# Designing a nanobody against a Paenibacillus Knr4/Smi1-like protein

Target, a Knr4/Smi1-like domain-containing protein from Paenibacillus: MWRIDHENKYKPLDLNIVGEVETTLGYKLPKSYIELLGIQNGGELQKNVIHCEKKTGTKSVCTGRFYPLEKVAINFQEHINIIEEQLAFSDHNRDIYQSYKMILPISVENHGYVCLDYRNSLTDPSVVYFYDEDLVDYYIASSFDDFLKKLFSLDLM

Starting nanobody (VHH): QVQLVESGGGSVQAGGSLRLSCAASGSTSSIRMMGWFRQAPGKEREGVAALFTRSGVTYYANSVKGRFTVSLDNAKNTVYLQMNSLKPEDTALYYCAARDYYEDEDGTVRTKRYWGQGTQVTVSA

Computed backbone of the complex, before any changes:
Amino acid sequence: MWRIDHENKYKPLDLNIVGEVETTLGYKLPKSYIELLGIQNGGELQKNVIHCEKKTGTKSVCTGRFYPLEKVAINFQEHINIIEEQLAFSDHNRDIYQSYKMILPISVENHGYVCLDYRNSLTDPSVVYFYDEDLVDYYIASSFDDFLKKLFSLDLM
Amino acid sequence: QVQLVESGGGSVQAGGSLRLSCAASGSTSSIRMMGWFRQAPGKEREGVAALFTRSGVTYYANSVKGRFTVSLDNAKNTVYLQMNSLKPEDTALYYCAARDYYEDEDGTVRTKRYWGQGTQVTVSA
Repeated sequence: MWRIDHENKYKPLDLNIVGEVETTLGYKLPKSYIELLGIQNGGELQKNVIHCEKKTGTKSVCTGRFYPLEKVAINFQEHINIIEEQLAFSDHNRDIYQSYKMILPISVENHGYVCLDYRNSLTDPSVVYFYDEDLVDYYIASSFDDFLKKLFSLDLM
Repeated sequence: QVQLVESGGGSVQAGGSLRLSCAASGSTSSIRMMGWFRQAPGKEREGVAALFTRSGVTYYANSVKGRFTVSLDNAKNTVYLQMNSLKPEDTALYYCAARDYYEDEDGTVRTKRYWGQGTQVTVSA
């Protein structure tokens, strides 16, 4: 599933921190997401491409580098700071900003993020792709389990 | 380290135009956003216009939409602010800003902001 961490960059997941991270976030993490991090706590997937839905069709995106679990909450705060800077230019109302506090990034590549979307459930998130340069999210999957089933590889190299 | 140098400020009568320039130098390859802020005496600094360097997406404050245009010359690492139909309310010190953000090797997301020293725009009635 993972591209192998040959340099041992990622510390093994400590299952004891899962509850602490969930408490800090206010959200329940999907079991399949925790299981995936249990194999390797961050990095890139072998099947790292997925389709997301947009108004005029579908778009393929790279899933990028998944954060180690201990970085998820602090990276979320920086993600929120990036969105807040964008909103300074457009007089967006407070409700739009609060909505994005329910969209949790778990990976990143080139300003695009795979995110757990808690807007409809604090315990059973869907998966969206968020691009922070235009503040738009695109539907990927109804659950993290469904997300994992939709992954593919371009076999580019 | 990135240095930002603004130019093009000055005095103009209401209804006039000015074009501000901001040249970025140094380690510019990681910059993702460039833009303009302004600060009038006794007021907080406010965002005016921004441009994302890769996508070309632009943002404008409502007070300047339709009058100001932000653009980028990638070859020169220079962002411009074309200001048309200027009003006395546009009088302020205009600052160029840039932001990059990156993920370091251990998975921490980091941001860095750069500011120019500002260029004065004065619009007389």

The target site includes helical residues such as K71, N75, E78, H79, I82, E85 and F89, strand residues V108, Y113 and L135, and loop residues such as R65, Y67, P68, H111 and D132 to D134. At the start, the binder's CDR3 lies along target K71 to E85, while its CDR2 and framework meet target F89.

All structures and binding effects here are predicted by computation, not measured in a laboratory. Numbering runs sequentially along each chain, without an antibody scheme. Every edit is to the binder, and each round is compared with the best design so far.

## Round 1

Problem: What does G to M at position 107, in CDR3, do?

Solution: It is predicted to improve binding greatly, and is kept. Glycine offers only a backbone hydrogen bond to target N75. Methionine retains it and packs against target R65, Y67 and P68. This added nonpolar surface probably outweighs the salt bridge lost between binder E103 and target R65.

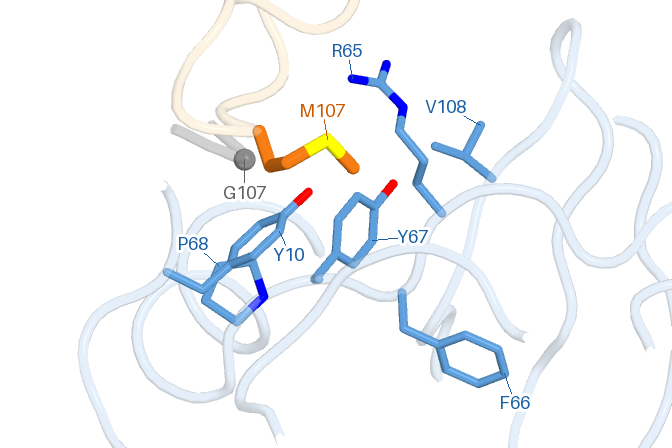
G to M at position 107 near target R65, Y67 and P68, with the old side chain gray, the new one orange and target residues blue. The close-ups each come from a single predicted structure, whose polar contacts are dashed; some don't hold up in repeat predictions, and the text doesn't count them.

## Round 2

Problem: What follows from M to G at position 107 with V to L at position 109, both in CDR3?

Solution: The pair is predicted to impair binding severely, and is dropped. Glycine only grazes target P68. Leucine touches target N75 but misses E78 and H79, which valine reached. Both backbone hydrogen bonds to N75 vanish, suggesting a loosened loop.

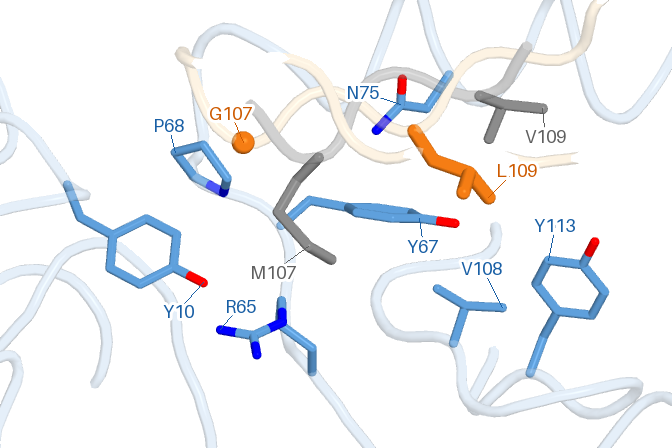
M to G at position 107 and V to L at position 109, near target Y67, P68 and N75.

## Round 3

Problem: How does R to L at position 113, in CDR3, fare?

Solution: Binding is predicted to be impaired, so arginine stays. It forms a salt bridge with target E85, which leucine hardly reaches. This acidic spot seems to prefer a positive partner.

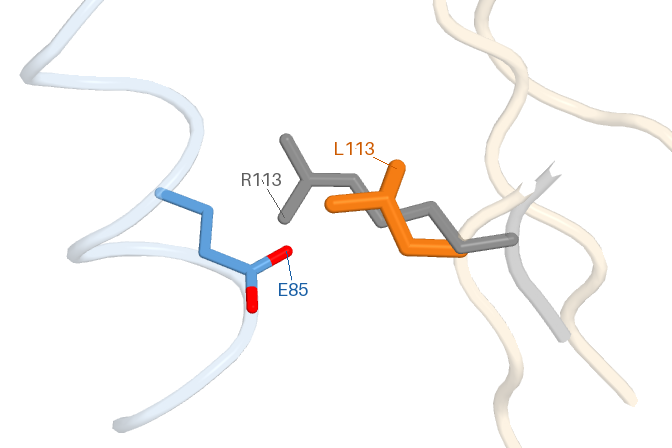
R to L at position 113 beside target E85.

## Round 4

Problem: What about V to L at position 109 with T to A at position 111, both in CDR3?

Solution: Together they are predicted to improve binding, and both are kept. Leucine preserves valine's contacts with target N75, E78 and H79 and adds I82. Alanine trades threonine's hydrogen bond to E78 for packing on I82, while binder R113 gains a salt bridge to E78. Better nonpolar cover of I82 may explain the gain, though neither edit is isolated.

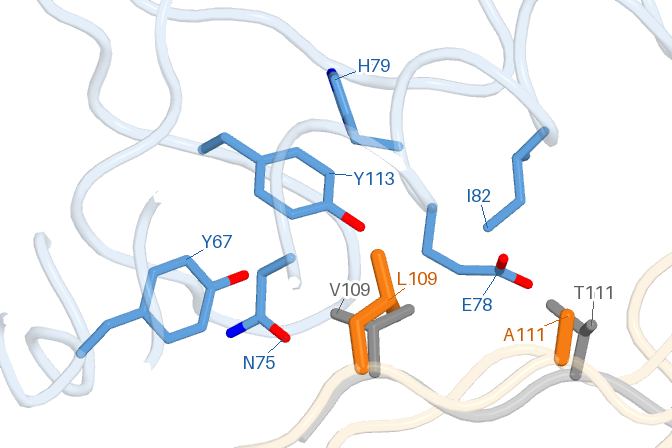
V to L at position 109 and T to A at position 111, near target N75, E78, H79 and I82.

## Round 5

Problem: What happens with M to G at position 107 and A to S at position 111?

Solution: A large impairment of binding is predicted, and neither is kept. Serine hydrogen-bonds to target E78, but packing on target R65, Y67 and P68 disappears, and binder L109 leaves target I82. Round 1 makes the missing methionine the likelier cause.

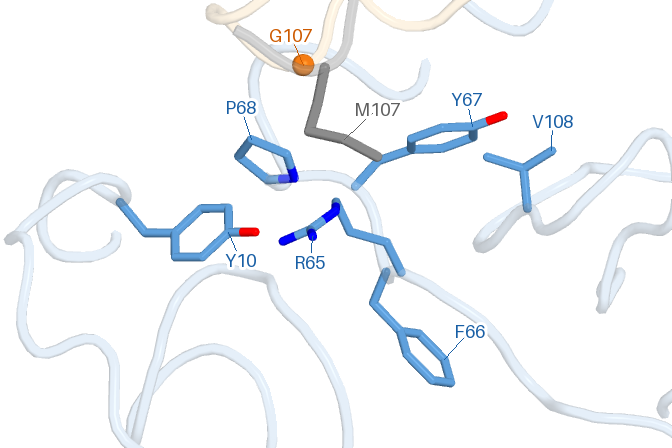
M to G at position 107 near target R65, Y67 and P68.

## Round 6

Problem: What is the effect of R to Y at position 32, in CDR1?

Solution: It is predicted to impair binding, and is set aside. Tyrosine packs on target H111 and E133 but loses arginine's hydrogen bond to the former and salt bridge to the latter. A rigid, neutral ring may suit this acidic loop poorly.

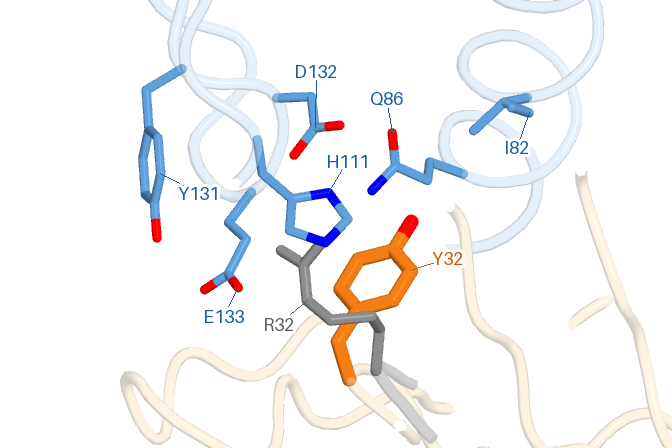
R to Y at position 32 near target H111, D132 and E133.

## Round 7

Problem: And R to K at position 32?

Solution: Predicted binding is essentially unchanged, so arginine remains. Lysine packs on target H111 and lacks the same polar bonds as tyrosine. Those bonds therefore look dispensable, and a flexible, positive side chain may be enough.

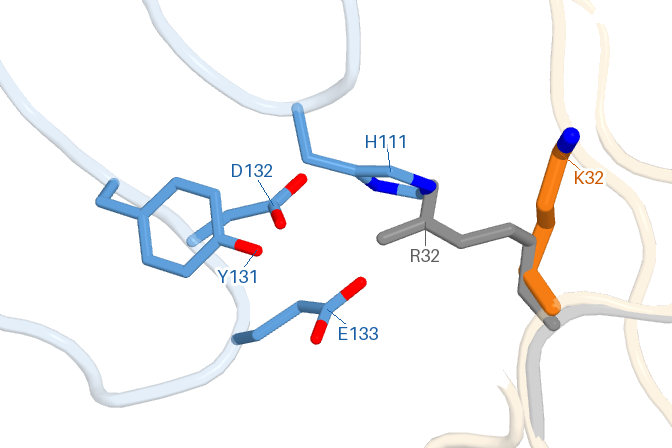
R to K at position 32 near target H111, D132 and E133.

## Round 8

Problem: How do F to Y at position 52, in CDR2, and L to P at position 109 fare?

Solution: They are predicted to impair binding sharply, and are discarded. Beforehand, binder F52 packs on target Q86 and E133; afterwards, no reliable binding arrangement emerges. Proline lacks a backbone NH and could disrupt bonding to target N75, but tyrosine's hydroxyl may also contribute.

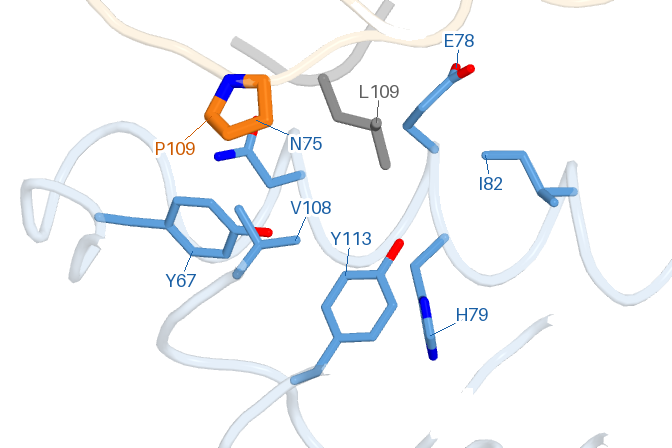
L to P at position 109 near target N75, E78, H79 and I82.

## Round 9

Problem: What does Y to W at position 101, in CDR3, do?

Solution: Little change in binding is predicted, and tyrosine stays. Tryptophan retains packing on target I82 and adds packing and hydrogen bonds with H111 and D132. Binder R113 loses its salt bridge to target E78, perhaps offsetting these gains.

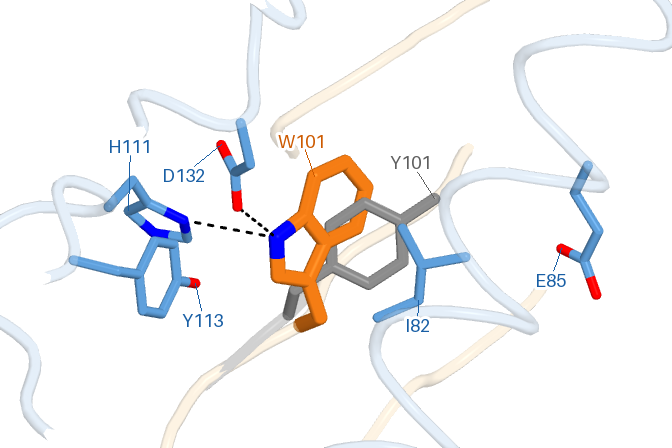
Y to W at position 101 near target I82, H111 and D132.

## Round 10

Problem: What comes of Y to S at position 101 with L to K at position 109?

Solution: Binding is predicted to be badly impaired, and both are dropped. The model cannot place this binder with confidence. Both original residues pack on target I82, which a tiny serine and a charged lysine would plausibly cover less well.

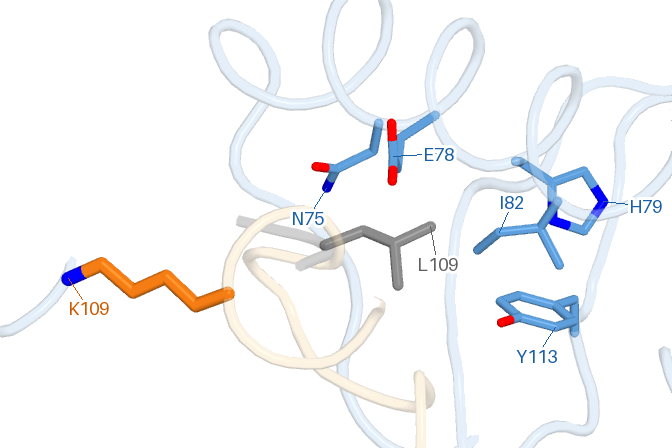
L to K at position 109, laid onto the earlier design's pose, near target N75, H79 and I82.

## Round 11

Problem: What about A to F at position 50 with Y to W at position 59, both in CDR2?

Solution: The combination is predicted to impair binding, and is not adopted. Both positions still pack on target F89. Tryptophan swaps target S90 for L135 and loses tyrosine's hydrogen bond to the target E133 backbone. That loss, or crowding around F89, could be responsible.

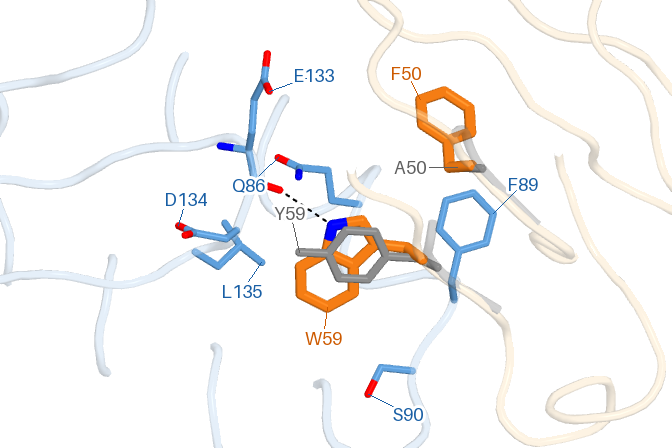
A to F at position 50 and Y to W at position 59, near target F89, E133 and L135.

## Round 12

Problem: How does L to I at position 109 compare?

Solution: It is predicted to impair binding, so leucine stays. Isoleucine keeps target N75 and E78 but loses H79 and I82. Branching closer to the backbone apparently fits this helix less well.

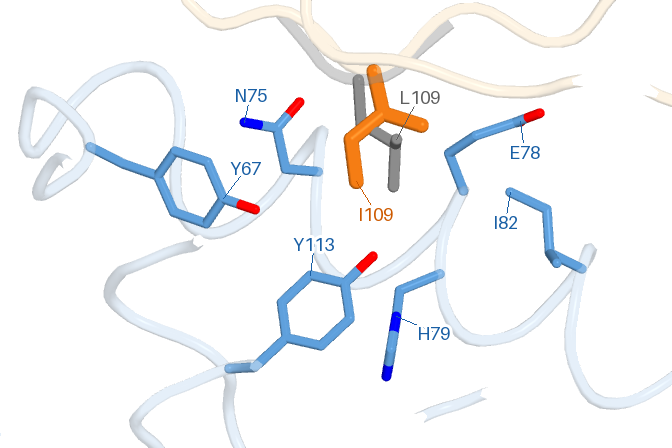
L to I at position 109 near target N75, E78, H79 and I82.

## Round 13

Problem: What follows from M to G at position 107 with L to R at position 109?

Solution: Severely impaired binding is predicted, and both are discarded. The modelled placement is too uncertain to read contacts from. Removing both nonpolar side chains probably leaves CDR3 poorly anchored.

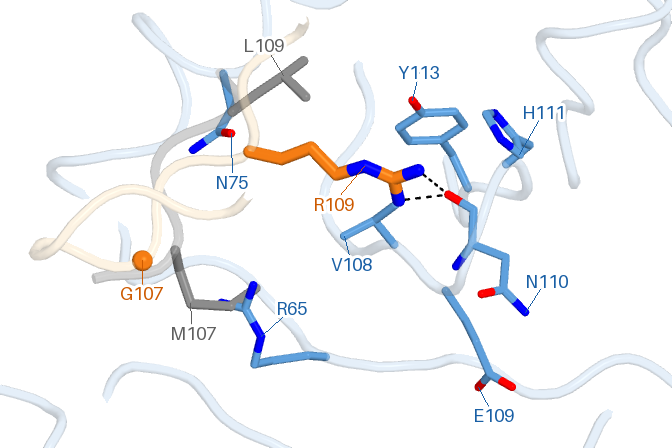
M to G at position 107 and L to R at position 109, near target R65, N75 and H111.

## Round 14

Problem: What does M to A at position 107 do?

Solution: This edit is predicted to impair binding, and methionine remains. Alanine holds the backbone hydrogen bond to target N75 and touches P68, but cannot reach R65 or Y67. Side-chain length appears to matter here.

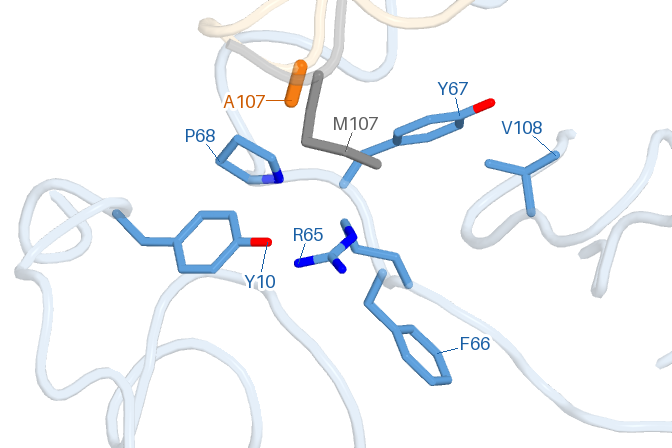
M to A at position 107 near target R65, Y67 and P68.

## Round 15

Problem: How do Y to R at position 59 and E to Y at position 103, in CDR3, fare?

Solution: Binding is predicted to improve, and both are carried forward. Arginine keeps target F89 and the hydrogen bond to the E133 backbone, leaves S90, and adds packing on H92 and L135 and a hydrogen bond to H92. Tyrosine, like glutamate, contacts target Y67 and V108. Both edits make the binder less negative, which may suit this acidic site, but their shares are unknown.

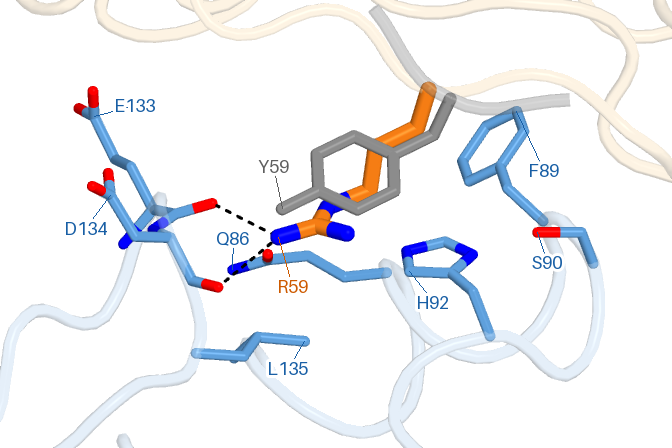
Y to R at position 59 near target F89, H92, E133 and L135.

## Round 16

Problem: What is the effect of V to I at position 57, in CDR2?

Solution: Binding is predicted to stay about level, so valine remains. Isoleucine packs on target E133 and D134, which valine only brushes. Extra nonpolar contact with these acidic residues seems to offer little.

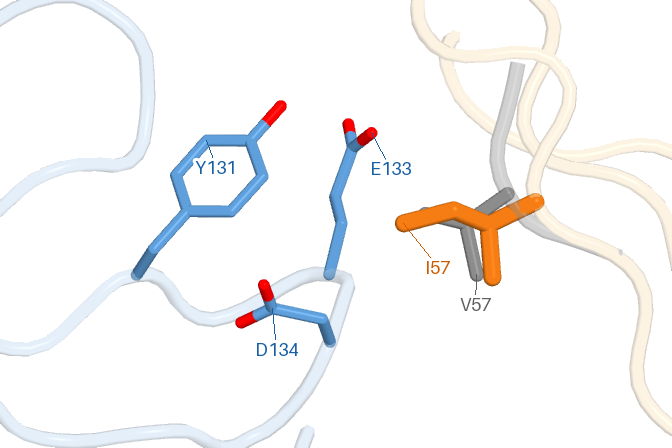
V to I at position 57 near target E133 and D134.

## Round 17

Problem: What happens with Y to Q at position 101?

Solution: It is predicted to improve binding, and is kept. Glutamine still packs on target I82 but loses tyrosine's hydrogen bond to E85, so the local contacts do not explain the gain. Binder R54 newly engages target N110, H111 and E133, hinting at a favorable shift in position.

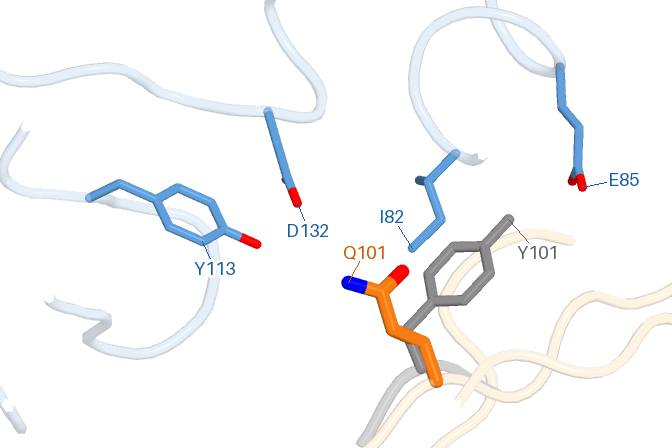
Y to Q at position 101 near target I82, E85 and D132.

## Round 18

Problem: What about R to K at position 32 with L to R at position 109?

Solution: The pair is predicted to impair binding greatly, and is dropped. Lysine loses salt bridges to target D132 and E133. Arginine at 109 gains hydrogen bonds to target H79 and Y113 and a salt bridge to D132, but leaves I82. Since lysine was tolerated in round 7, the likelier cause is a charge placed in leucine's snug spot.

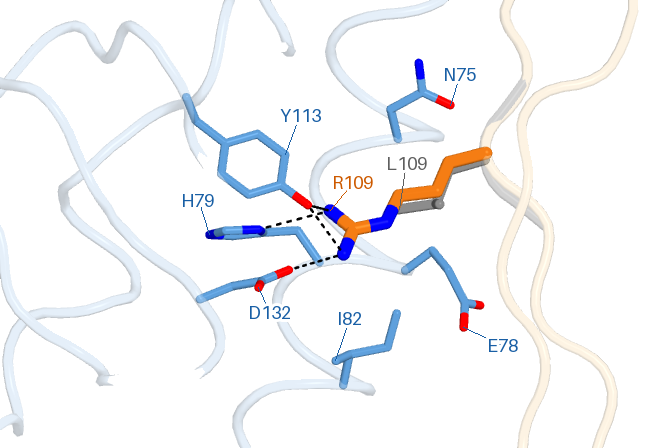
L to R at position 109 near target H79, I82, Y113 and D132.

## What this target wants from a binder

The best design overall comes from round 17: QVQLVESGGGSVQAGGSLRLSCAASGSTSSIRMMGWFRQAPGKEREGVAALFTRSGVTRYANSVKGRFTVSLDNAKNTVYLQMNSLKPEDTALYYCAARDQYYDEDMTLRAKRYWGQGTQVTVSA

It carries R59, Q101, Y103, M107, L109 and A111. Its modelled interface is confident, and its predicted binding is greatly improved over the start.

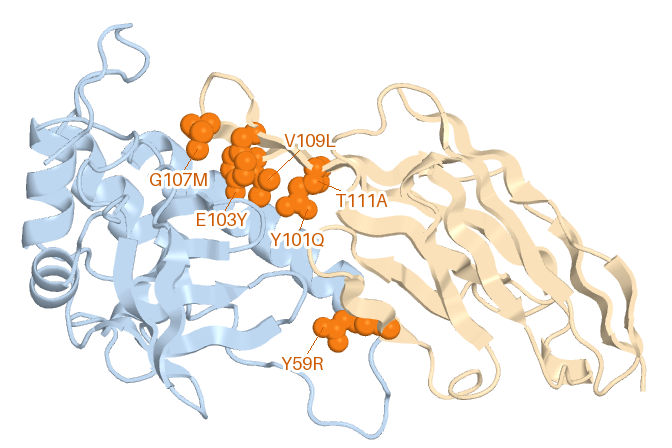
The final complex, with the target pale blue, the binder pale orange and side chains that differ from the start as orange spheres.

The predictions favor nonpolar anchors in CDR3: a long methionine at 107 against target R65, Y67 and P68, and leucine at 109 against target N75, E78, H79 and I82, both with backbone hydrogen bonds to N75. Small A111, introduced with that leucine, and medium-sized Q101 also cover target I82.

Around these anchors, they favor positive side chains facing acidic ones: binder R113 toward target E85, and arginine or lysine at 32 near target D132 and E133. Binder R59, beside target F89, is favored together with Y103 against target Y67.

They disfavor shortening 107, isoleucine at 109, leucine at 113 and tyrosine at 32. Proline or a positive charge at 109, and bulkier rings at 50 and 59, also look unfavorable, though these appear only in paired edits. Extra contacts alone do not ensure better predicted binding.